A binder for this site on a bacterial PIN-family toxin, part of a toxin-antitoxin system, faces a mixed chemical problem. The largely helical surface places aromatic and aliphatic side chains among acids and bases, so covering its nonpolar patches means accommodating the charges beside them.

Target sequence: MKIFTDTNVLVSAFTARGLCADLLEVILADHQLITGEIVLTELERVLTKKLNVPQNKVSKTLLFLRKYQIEPIPDKPSDVKVRDEDDRCVLESALRAKADILVTGDKDLLVIANNVPQLKIISPRGFWELLKE

Starting antibody Fv: VH: QVQLVQSGAEVKKPGASVKVSCKGSGYTFTDLRMHWVRQAPGQRLEWIGEIVLPIEMVKYNQKFKGRVTLTVDISASTAYMELSSLRSEDTAVYYCARLAVHGEDGRDIWGQGTLVTVSS VL: DVVMTQSPLSLPVTPGEPASISCRSSQSLVDSDGDSLLNWYLQKPGQSPQLLIYGASNRASGVPDRFSGSGSGTDFTLKISRVEAEDVGVYYCMQLLHDPLTFGQGTKVEIK

Folding the sequences together gives this model.
């Protein structure tokens, strides 16, 4: 499956042992990881400014992720109404990438999941439960 | 199929250093975390630390802080644990491991272990 | 450090009998997602540890259904419904929530 991950999933996977780390490993091993330029930009900001990761390690992390499909920043956000404009760009990126699943912990995206029938928008927990089926 | 293959046994004198390698094979080296664990003869398993491979962020068991260094060479699919200022009580089997919270087929993987003997 | 306490430390069994191993944590192992980050391992003589149970109650792939895990928070149990000869070795619980990661003392299971 083509699995689009947002910034929060990636940050959680890199900073904590748990569900997001294990999910990312499964995606890298058995599925097709997709993300977007908007996600990589925010990831760089979070690693650098919030987590104080040295720039050489941030660069190595981004270089690692760029081996996978990286959707360009869309020229227009999604028409689907989402409270945060950045979330609309994440959603549009996942749609343009023709992802099967958008895995996100973001409540703003999860609450509108039923409004986007062409894309399964689910939590990290929901994705794990889906793999069990 | 996925394997962690460690370097061979080492005999060291007190005060020396040892560097154990751990090479991933089978699948792409896609693990996010590599853990290091040791077991002295007749003792319980003891966690040394972890490295988050893409960002090379480390956490050490405070017991070993100042003496242990965890590194990785991503291009060689190899992680390393270096332990300095060796003492006789550092005699143990040293393991690298991928430890999963929500494991699945082949996701919790241990190396074969490396015996390090510290003797005068 | 989180102290992991196993009981019993030695467990002689007759093949076909059930076995039960207790593990108690000095702190809660429940993470922010509601998962209990407690794994059970079997270490056979001369071998690396083998994952049996992850997240307190989930069997790892390839682990026979005679192994089951239960509990949450601070009190956990590994059960073997019918012990077989290949089940001998030392069983460890390990917590993965708190730094440093810590193991129980081990429970040696052996045939009478």
């Amino acid at each position: 499956m083509k699995i689009f991950t947002d910034t929060n999933v990636l940050v959680s996977a890199f900073t904590a042992r748990g569900l997001c780390a294990d999910l990312l490993e499964v995606i890298l091993a058995d599925h097709q990881l997709i993300t977007g330029e908007i996600v990589l930009t925010e990831l760089e900001r979070v690693l650098t400014k919030k987590l104080n990761v040295p720039q050489n390690k941030v660069s190595k992390t981004l270089l690692f992720l760029r081996k996978y499909q990286i959707e360009p920043i869309p020229d227009k956000p999604s028409d689907v109404k989402v409270r945060d404009e950045d979330d609309r760009c994440v959603l549009e990126s996942a749609l343009r990438a023709k992802a099967d699943i958008l895995v996100t912990g973001d409540k703003d995206l999860l609450v509108i999941a039923n409004n986007v029938p062409q894309l399964k928008i689910i939590s990290p927990r929901g994705f794990w439960e889906l793999l069990k089926e | 199929q996925v394997q962690l293959v460690q370097s061979g046994a080492e005999v060291k004198k007190p005060g020396a250093s040892v560097k154990v390698s751990c090479k991933g094979s089978g699948y792409t080296f896609t693990d996010l975390r590599m853990h290091w664990v040791r077991q002295a003869p007749g003792q319980r398993l003891e966690w040394i630390g972890e490295i988050v491979l893409p960002i090379e962020m480390v956490k050490y068991n405070q017991k070993f802080k100042g003496r242990v260094t965890l590194t990785v060479d991503i291009s060689a699919s190899t992680a390393y644990m270096e332990l300095s200022s060796l003492r006789s009580e550092d005699t143990a089997v040293y393991y690298c491991a991928r430890l999963a919270v929500h494991g699945e087929d082949g996701r919790d993987i241990w190396g074969q272990g490396t015996l390090v003997t510290v003797s005068s | 450090d989180v102290v992991m306490t196993q009981s019993p430390l030695s467990l002689p069994v007759t093949p076909g009998e059930p076995a039960s191993i207790s593990c108690r944590s000095s702190q809660s192992l429940v993470d922010s997602d509601g998962d209990s980050l407690l794994n059970w391992y079997l270490q056979k003589p001369g071998q690396s540890p083998q994952l049996l149970i992850y997240g307190a109650s989930n069997r790892a792939s390839g682990v026979p259904d005679r192994f089951s895990g239960s509990g949450s928070g601070t009190d956990f149990t590994l059960k073997i419904s019918r012990v077989e000869a290949e089940d001998v070795g030392v069983y460890y619980c390990m917590q993965l929530l708190h730094d440093p990661l810590t193991f129980g003392q081990g429970t040696k299971v052996e045939i009478k």

Residues are numbered sequentially along each chain, not by an antibody convention. Every structure, and every gain, loss or tie, is a computed estimate rather than a measurement. Each round modifies the baseline, the best design so far.

## Round 1: heavy-chain 55

Heavy-chain I55F leaves predicted affinity about the same and is not kept. Isoleucine lies against target F14 and T61; phenylalanine also reaches F64, but the added contact brings no evident benefit.

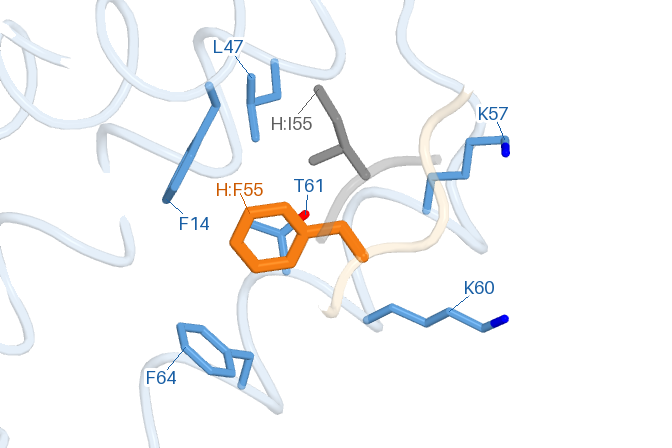
Heavy-chain I55F near target F14, T61 and F64, with the old side chain gray, the new one orange and target residues blue. Dashes in these pictures mark polar contacts in a single prediction; only those that persist from model to model count as bonds in the text.

## Round 2: heavy-chain 54, light-chain 35 and 101

Heavy-chain P54D with light-chain D35N and L101Y ranks far worse, so the baseline stands. Originally, the proline touches target F14 and F64, the aspartate pairs with R125, and the leucine meets R17. The variant cannot be placed reliably, leaving its contacts unknown. A charge beside aromatic rings and a lost salt bridge are both plausible costs.

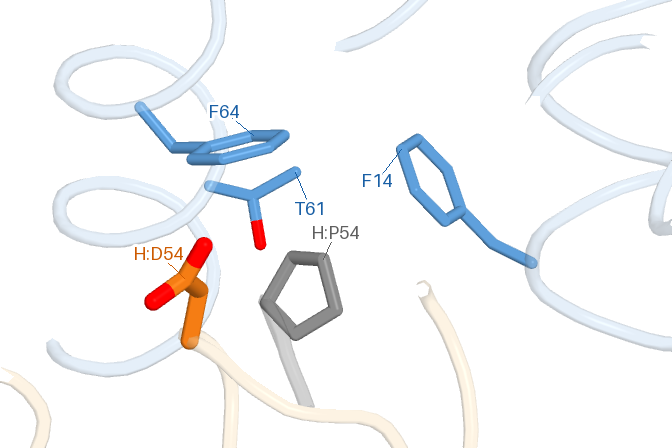
Heavy-chain P54D, superimposed on the baseline pose, near target F14, T61 and F64.

## Round 3: heavy-chain 56 and 103

With heavy-chain E56D and G103I, predicted binding is stronger, and both enter the baseline. Either acid at 56 forms a salt bridge with target K60 and a backbone hydrogen bond to K57. Glycine only grazes target D22 and W128, whereas isoleucine nestles against D22, L23, V26 and W128 and adds a backbone hydrogen bond to D22. This extra packing may help, though neither substitution is tested alone.

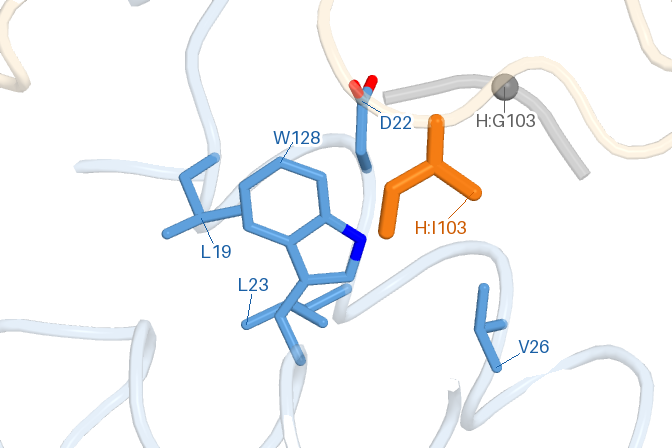
Heavy-chain G103I among target L19, D22, L23, V26 and W128.

## Round 4: heavy-chain 107

Heavy-chain R107N ranks level with the baseline and is set aside. Arginine forms a salt bridge with target D30, while asparagine finds no lasting partner. Either that bridge contributes little, or gains elsewhere, including one between heavy-chain D56 and target K57, compensate.

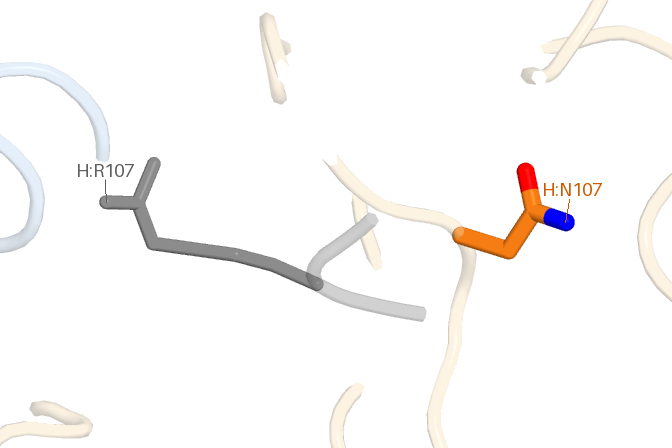
Heavy-chain R107N, with the earlier binder superimposed on the new pose and no target residue near enough to draw.

## Round 5: heavy-chain 102

The modelled interface improves with heavy-chain H102T, which is carried forward. Histidine rests on target G18 and L19 and makes a backbone hydrogen bond to D22. Threonine retains the L19 and D22 interactions and adds a hydrogen bond to the L19 backbone. A small hydroxyl-bearing side chain seems well suited to approaching the target's main chain here.

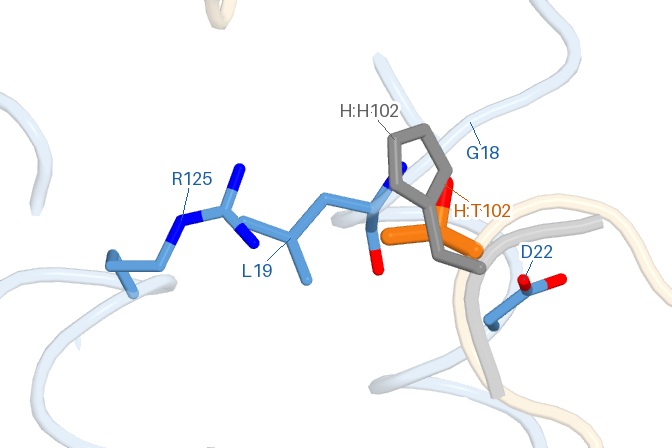
Heavy-chain H102T beside target G18, L19, D22 and R125.

## Round 6: heavy-chain 31, light-chain 99

Combining heavy-chain D31K and light-chain D99E lowers predicted affinity; neither is retained. Lysine removes a likely repulsion from target E25 but makes no stable contact. Glutamate preserves the salt bridge to target R17 and adds packing. These local changes do not explain the decline, though neighbouring losses might, including the hydrogen bond from heavy-chain R33 to the target F14 backbone.

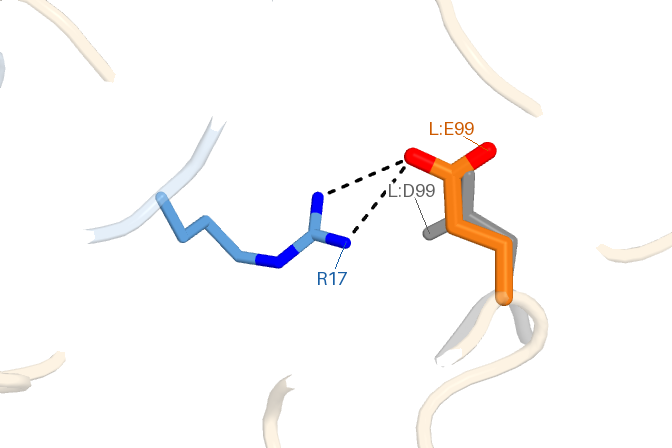
Light-chain D99E beside target R17.

## Round 7: heavy-chain 102

Heavy-chain T102S makes little difference to predicted binding, so threonine stays. Serine keeps the hydrogen bonds to target L19 and D22 and touches G18 as well as L19. Threonine's methyl group therefore appears dispensable.

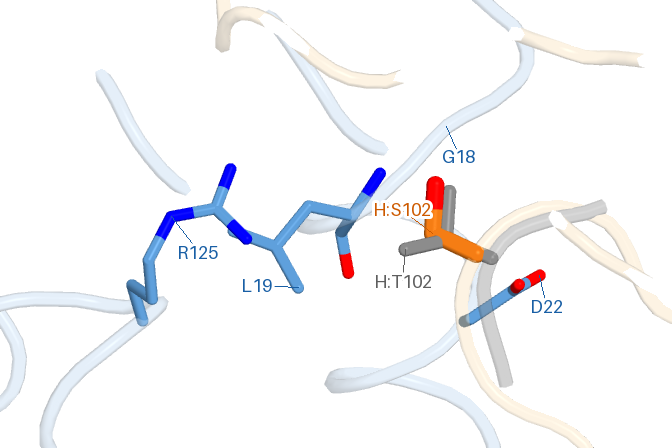
Heavy-chain T102S beside target G18, L19, D22 and R125.

## Round 8: heavy-chain 52 and 56

Heavy-chain V52K and D56E make predicted binding much weaker and are discarded. Valine merely brushes target F14; lysine lies against it and hydrogen-bonds to the A13 and A16 backbones. Glutamate keeps the salt bridge to target K60 but loses the one to K57. Meanwhile, heavy-chain L32 loses its packing against target A13, A21 and L24, suggesting that the new bonds come at the expense of the surrounding fit.

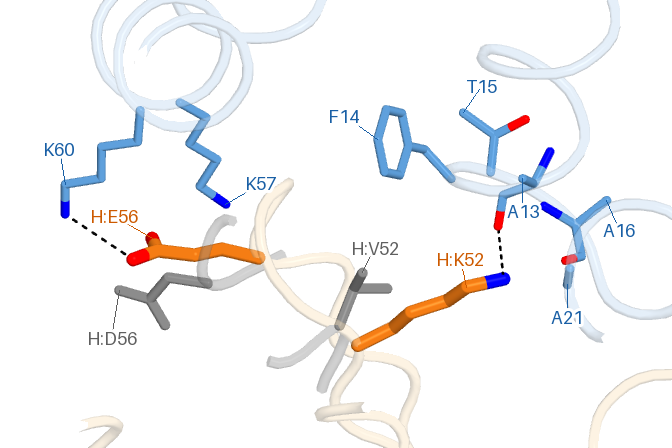
Heavy-chain V52K and D56E with target A13, F14, A16, K57 and K60.

## Round 9: heavy-chain 30 and 32, light-chain 101

With heavy-chain T30V and L32Y plus light-chain L101D, the modelled interface deteriorates sharply, and the baseline holds. Position 30 trades target L28 for F64, and aspartate replaces packing on target R17 with a salt bridge. Heavy-chain L32 contacts target A13, A21, L24 and E25, but tyrosine touches only E25 and loses the backbone hydrogen bond to it. The ring may fit poorly, although any of the three substitutions could contribute.

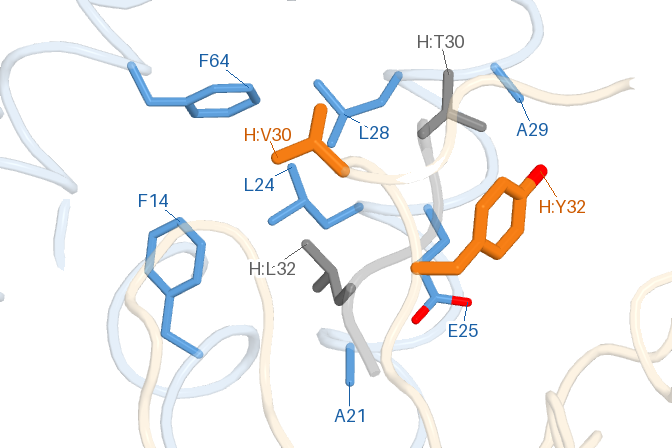
Heavy-chain T30V and L32Y near target A21, L24, E25, L28 and F64.

## Round 10: heavy-chain 57, 105 and 107

Heavy-chain M57F, D105Y and R107G together give higher predicted affinity, and all join the baseline. Methionine reaches only target V53, whereas phenylalanine also meets F14, L47 and K57. Tyrosine replaces an acid close to target D30, hydrogen-bonds to that residue and covers V26 and A29. Glycine gives up arginine's contacts with target V26 and D30. Broader packing and relief of repulsion probably outweigh that loss, but the credit belongs to the set.

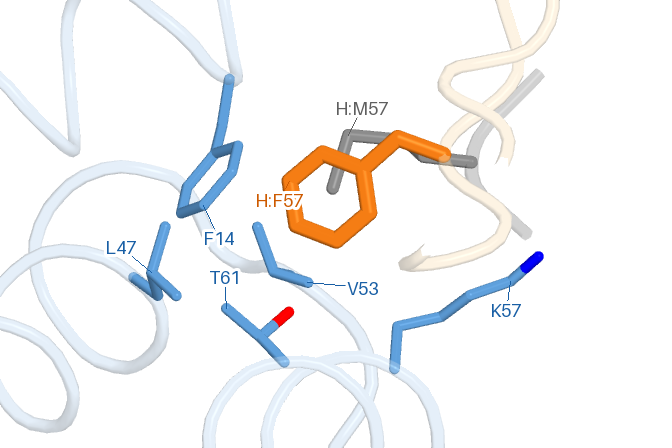
Heavy-chain M57F among target F14, L47, V53, K57 and T61.

## Round 11: heavy-chain 103, light-chain 33 and 97

Heavy-chain I103V with light-chain D33W and L97F ranks worse and is dropped. The shorter valine holds target D22 and W128 but loses L19 and L23. Tryptophan extends packing from target L19 to C20, G105 and P124 while forfeiting a backbone hydrogen bond to R125. Position 97 keeps its backbone bond to target R17. Either loss could matter.

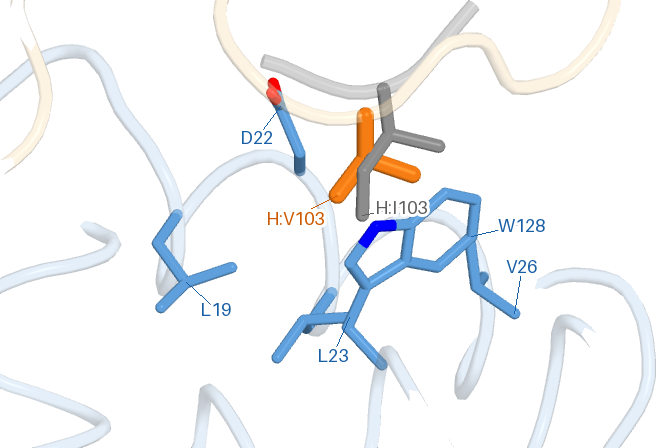
Heavy-chain I103V among target L19, D22, L23, V26 and W128.

## Round 12: heavy-chain 33 and 103

After heavy-chain R33I and I103L, predicted binding is weaker, leaving the baseline unchanged. Arginine hydrogen-bonds to the backbones of target A13, F14 and A16; isoleucine's side chain cannot, and only skims R17 and A21. Leucine at 103, like valine, loses target L19 and L23, hinting that shape matters as well as size.

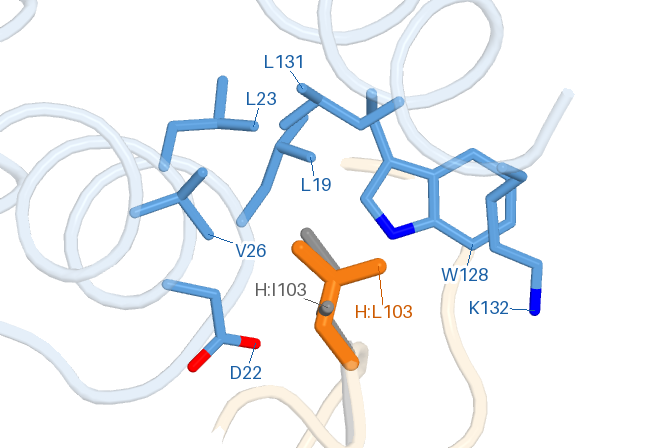
Heavy-chain I103L near target L19, D22, L23 and W128.

## Round 13: heavy-chain 30 and 32

Pairing heavy-chain T30H with L32Y gives much lower predicted affinity, and neither is adopted. Position 30 goes from marginal contact to nothing persistent. Tyrosine at 32 gives up leucine's packing on target F14, A21 and L24 and its backbone bond to E25. Two large declines now share L32Y, which implicates it without isolating it.

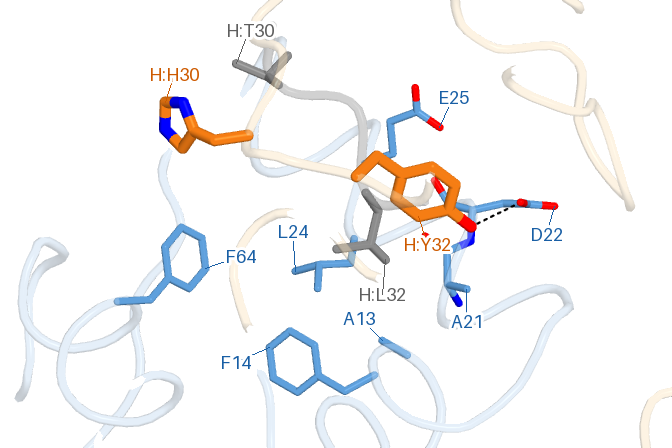
Heavy-chain T30H and L32Y near target F14, A21, L24 and E25.

## Round 14: heavy-chain 33 and 55

The variant carrying heavy-chain R33S and I55T ranks far worse and is not kept. Serine loses arginine's hydrogen bonds to the target backbone and scarcely reaches E25. Threonine still meets target F14 and T61 but not F64. Lost hydrogen bonding and reduced nonpolar cover may both contribute.

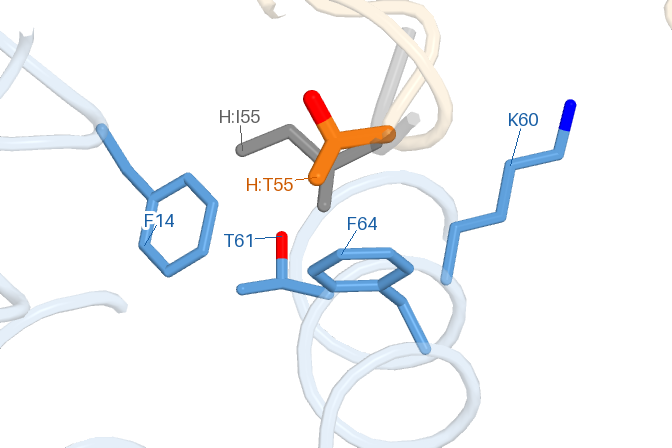
Heavy-chain I55T beside target F14, K60, T61 and F64.

## The design and its lessons

The best design comes from round 10 and ranks far better than the start. It carries heavy-chain E56D, M57F, H102T, G103I, D105Y and R107G.

Final sequence: VH: QVQLVQSGAEVKKPGASVKVSCKGSGYTFTDLRMHWVRQAPGQRLEWIGEIVLPIDFVKYNQKFKGRVTLTVDISASTAYMELSSLRSEDTAVYYCARLAVTIEYGGDIWGQGTLVTVSS VL: DVVMTQSPLSLPVTPGEPASISCRSSQSLVDSDGDSLLNWYLQKPGQSPQLLIYGASNRASGVPDRFSGSGSGTDFTLKISRVEAEDVGVYYCMQLLHDPLTFGQGTKVEIK

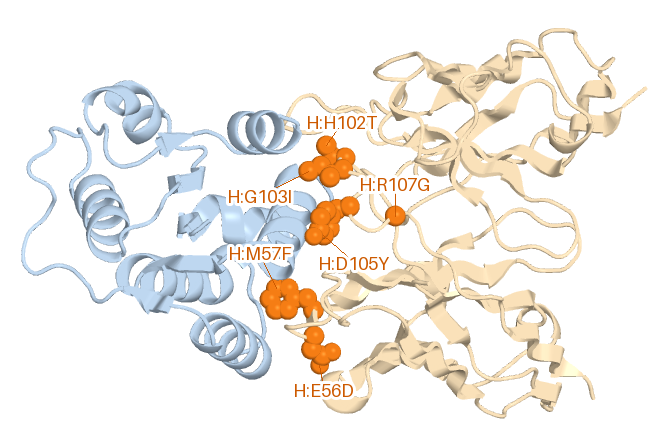
The final complex, with the target pale blue, the binder pale orange and side chains that differ from the start as orange spheres.

The predictions favor closely fitted nonpolar side chains on the heavy chain: leucine at 32 against target F14, A21 and L24; proline at 54, isoleucine or phenylalanine at 55 and phenylalanine at 57 around target F14 and F64; and isoleucine at 103 against target L19, L23 and W128.

For polar contacts, they favor heavy-chain R33 facing the target backbone, D56 beside target K57 and K60, threonine or serine at 102, and tyrosine rather than an acid at 105. Light-chain D35 and D99 supply partners for target R125 and R17.

The substitutions to avoid, judged only in combinations, include tyrosine at heavy-chain 32, loss of arginine at 33, charges at 52 or 54, and valine or leucine at 103. In these models, a new contact seldom pays when existing packing or backbone hydrogen bonds are disrupted to make it.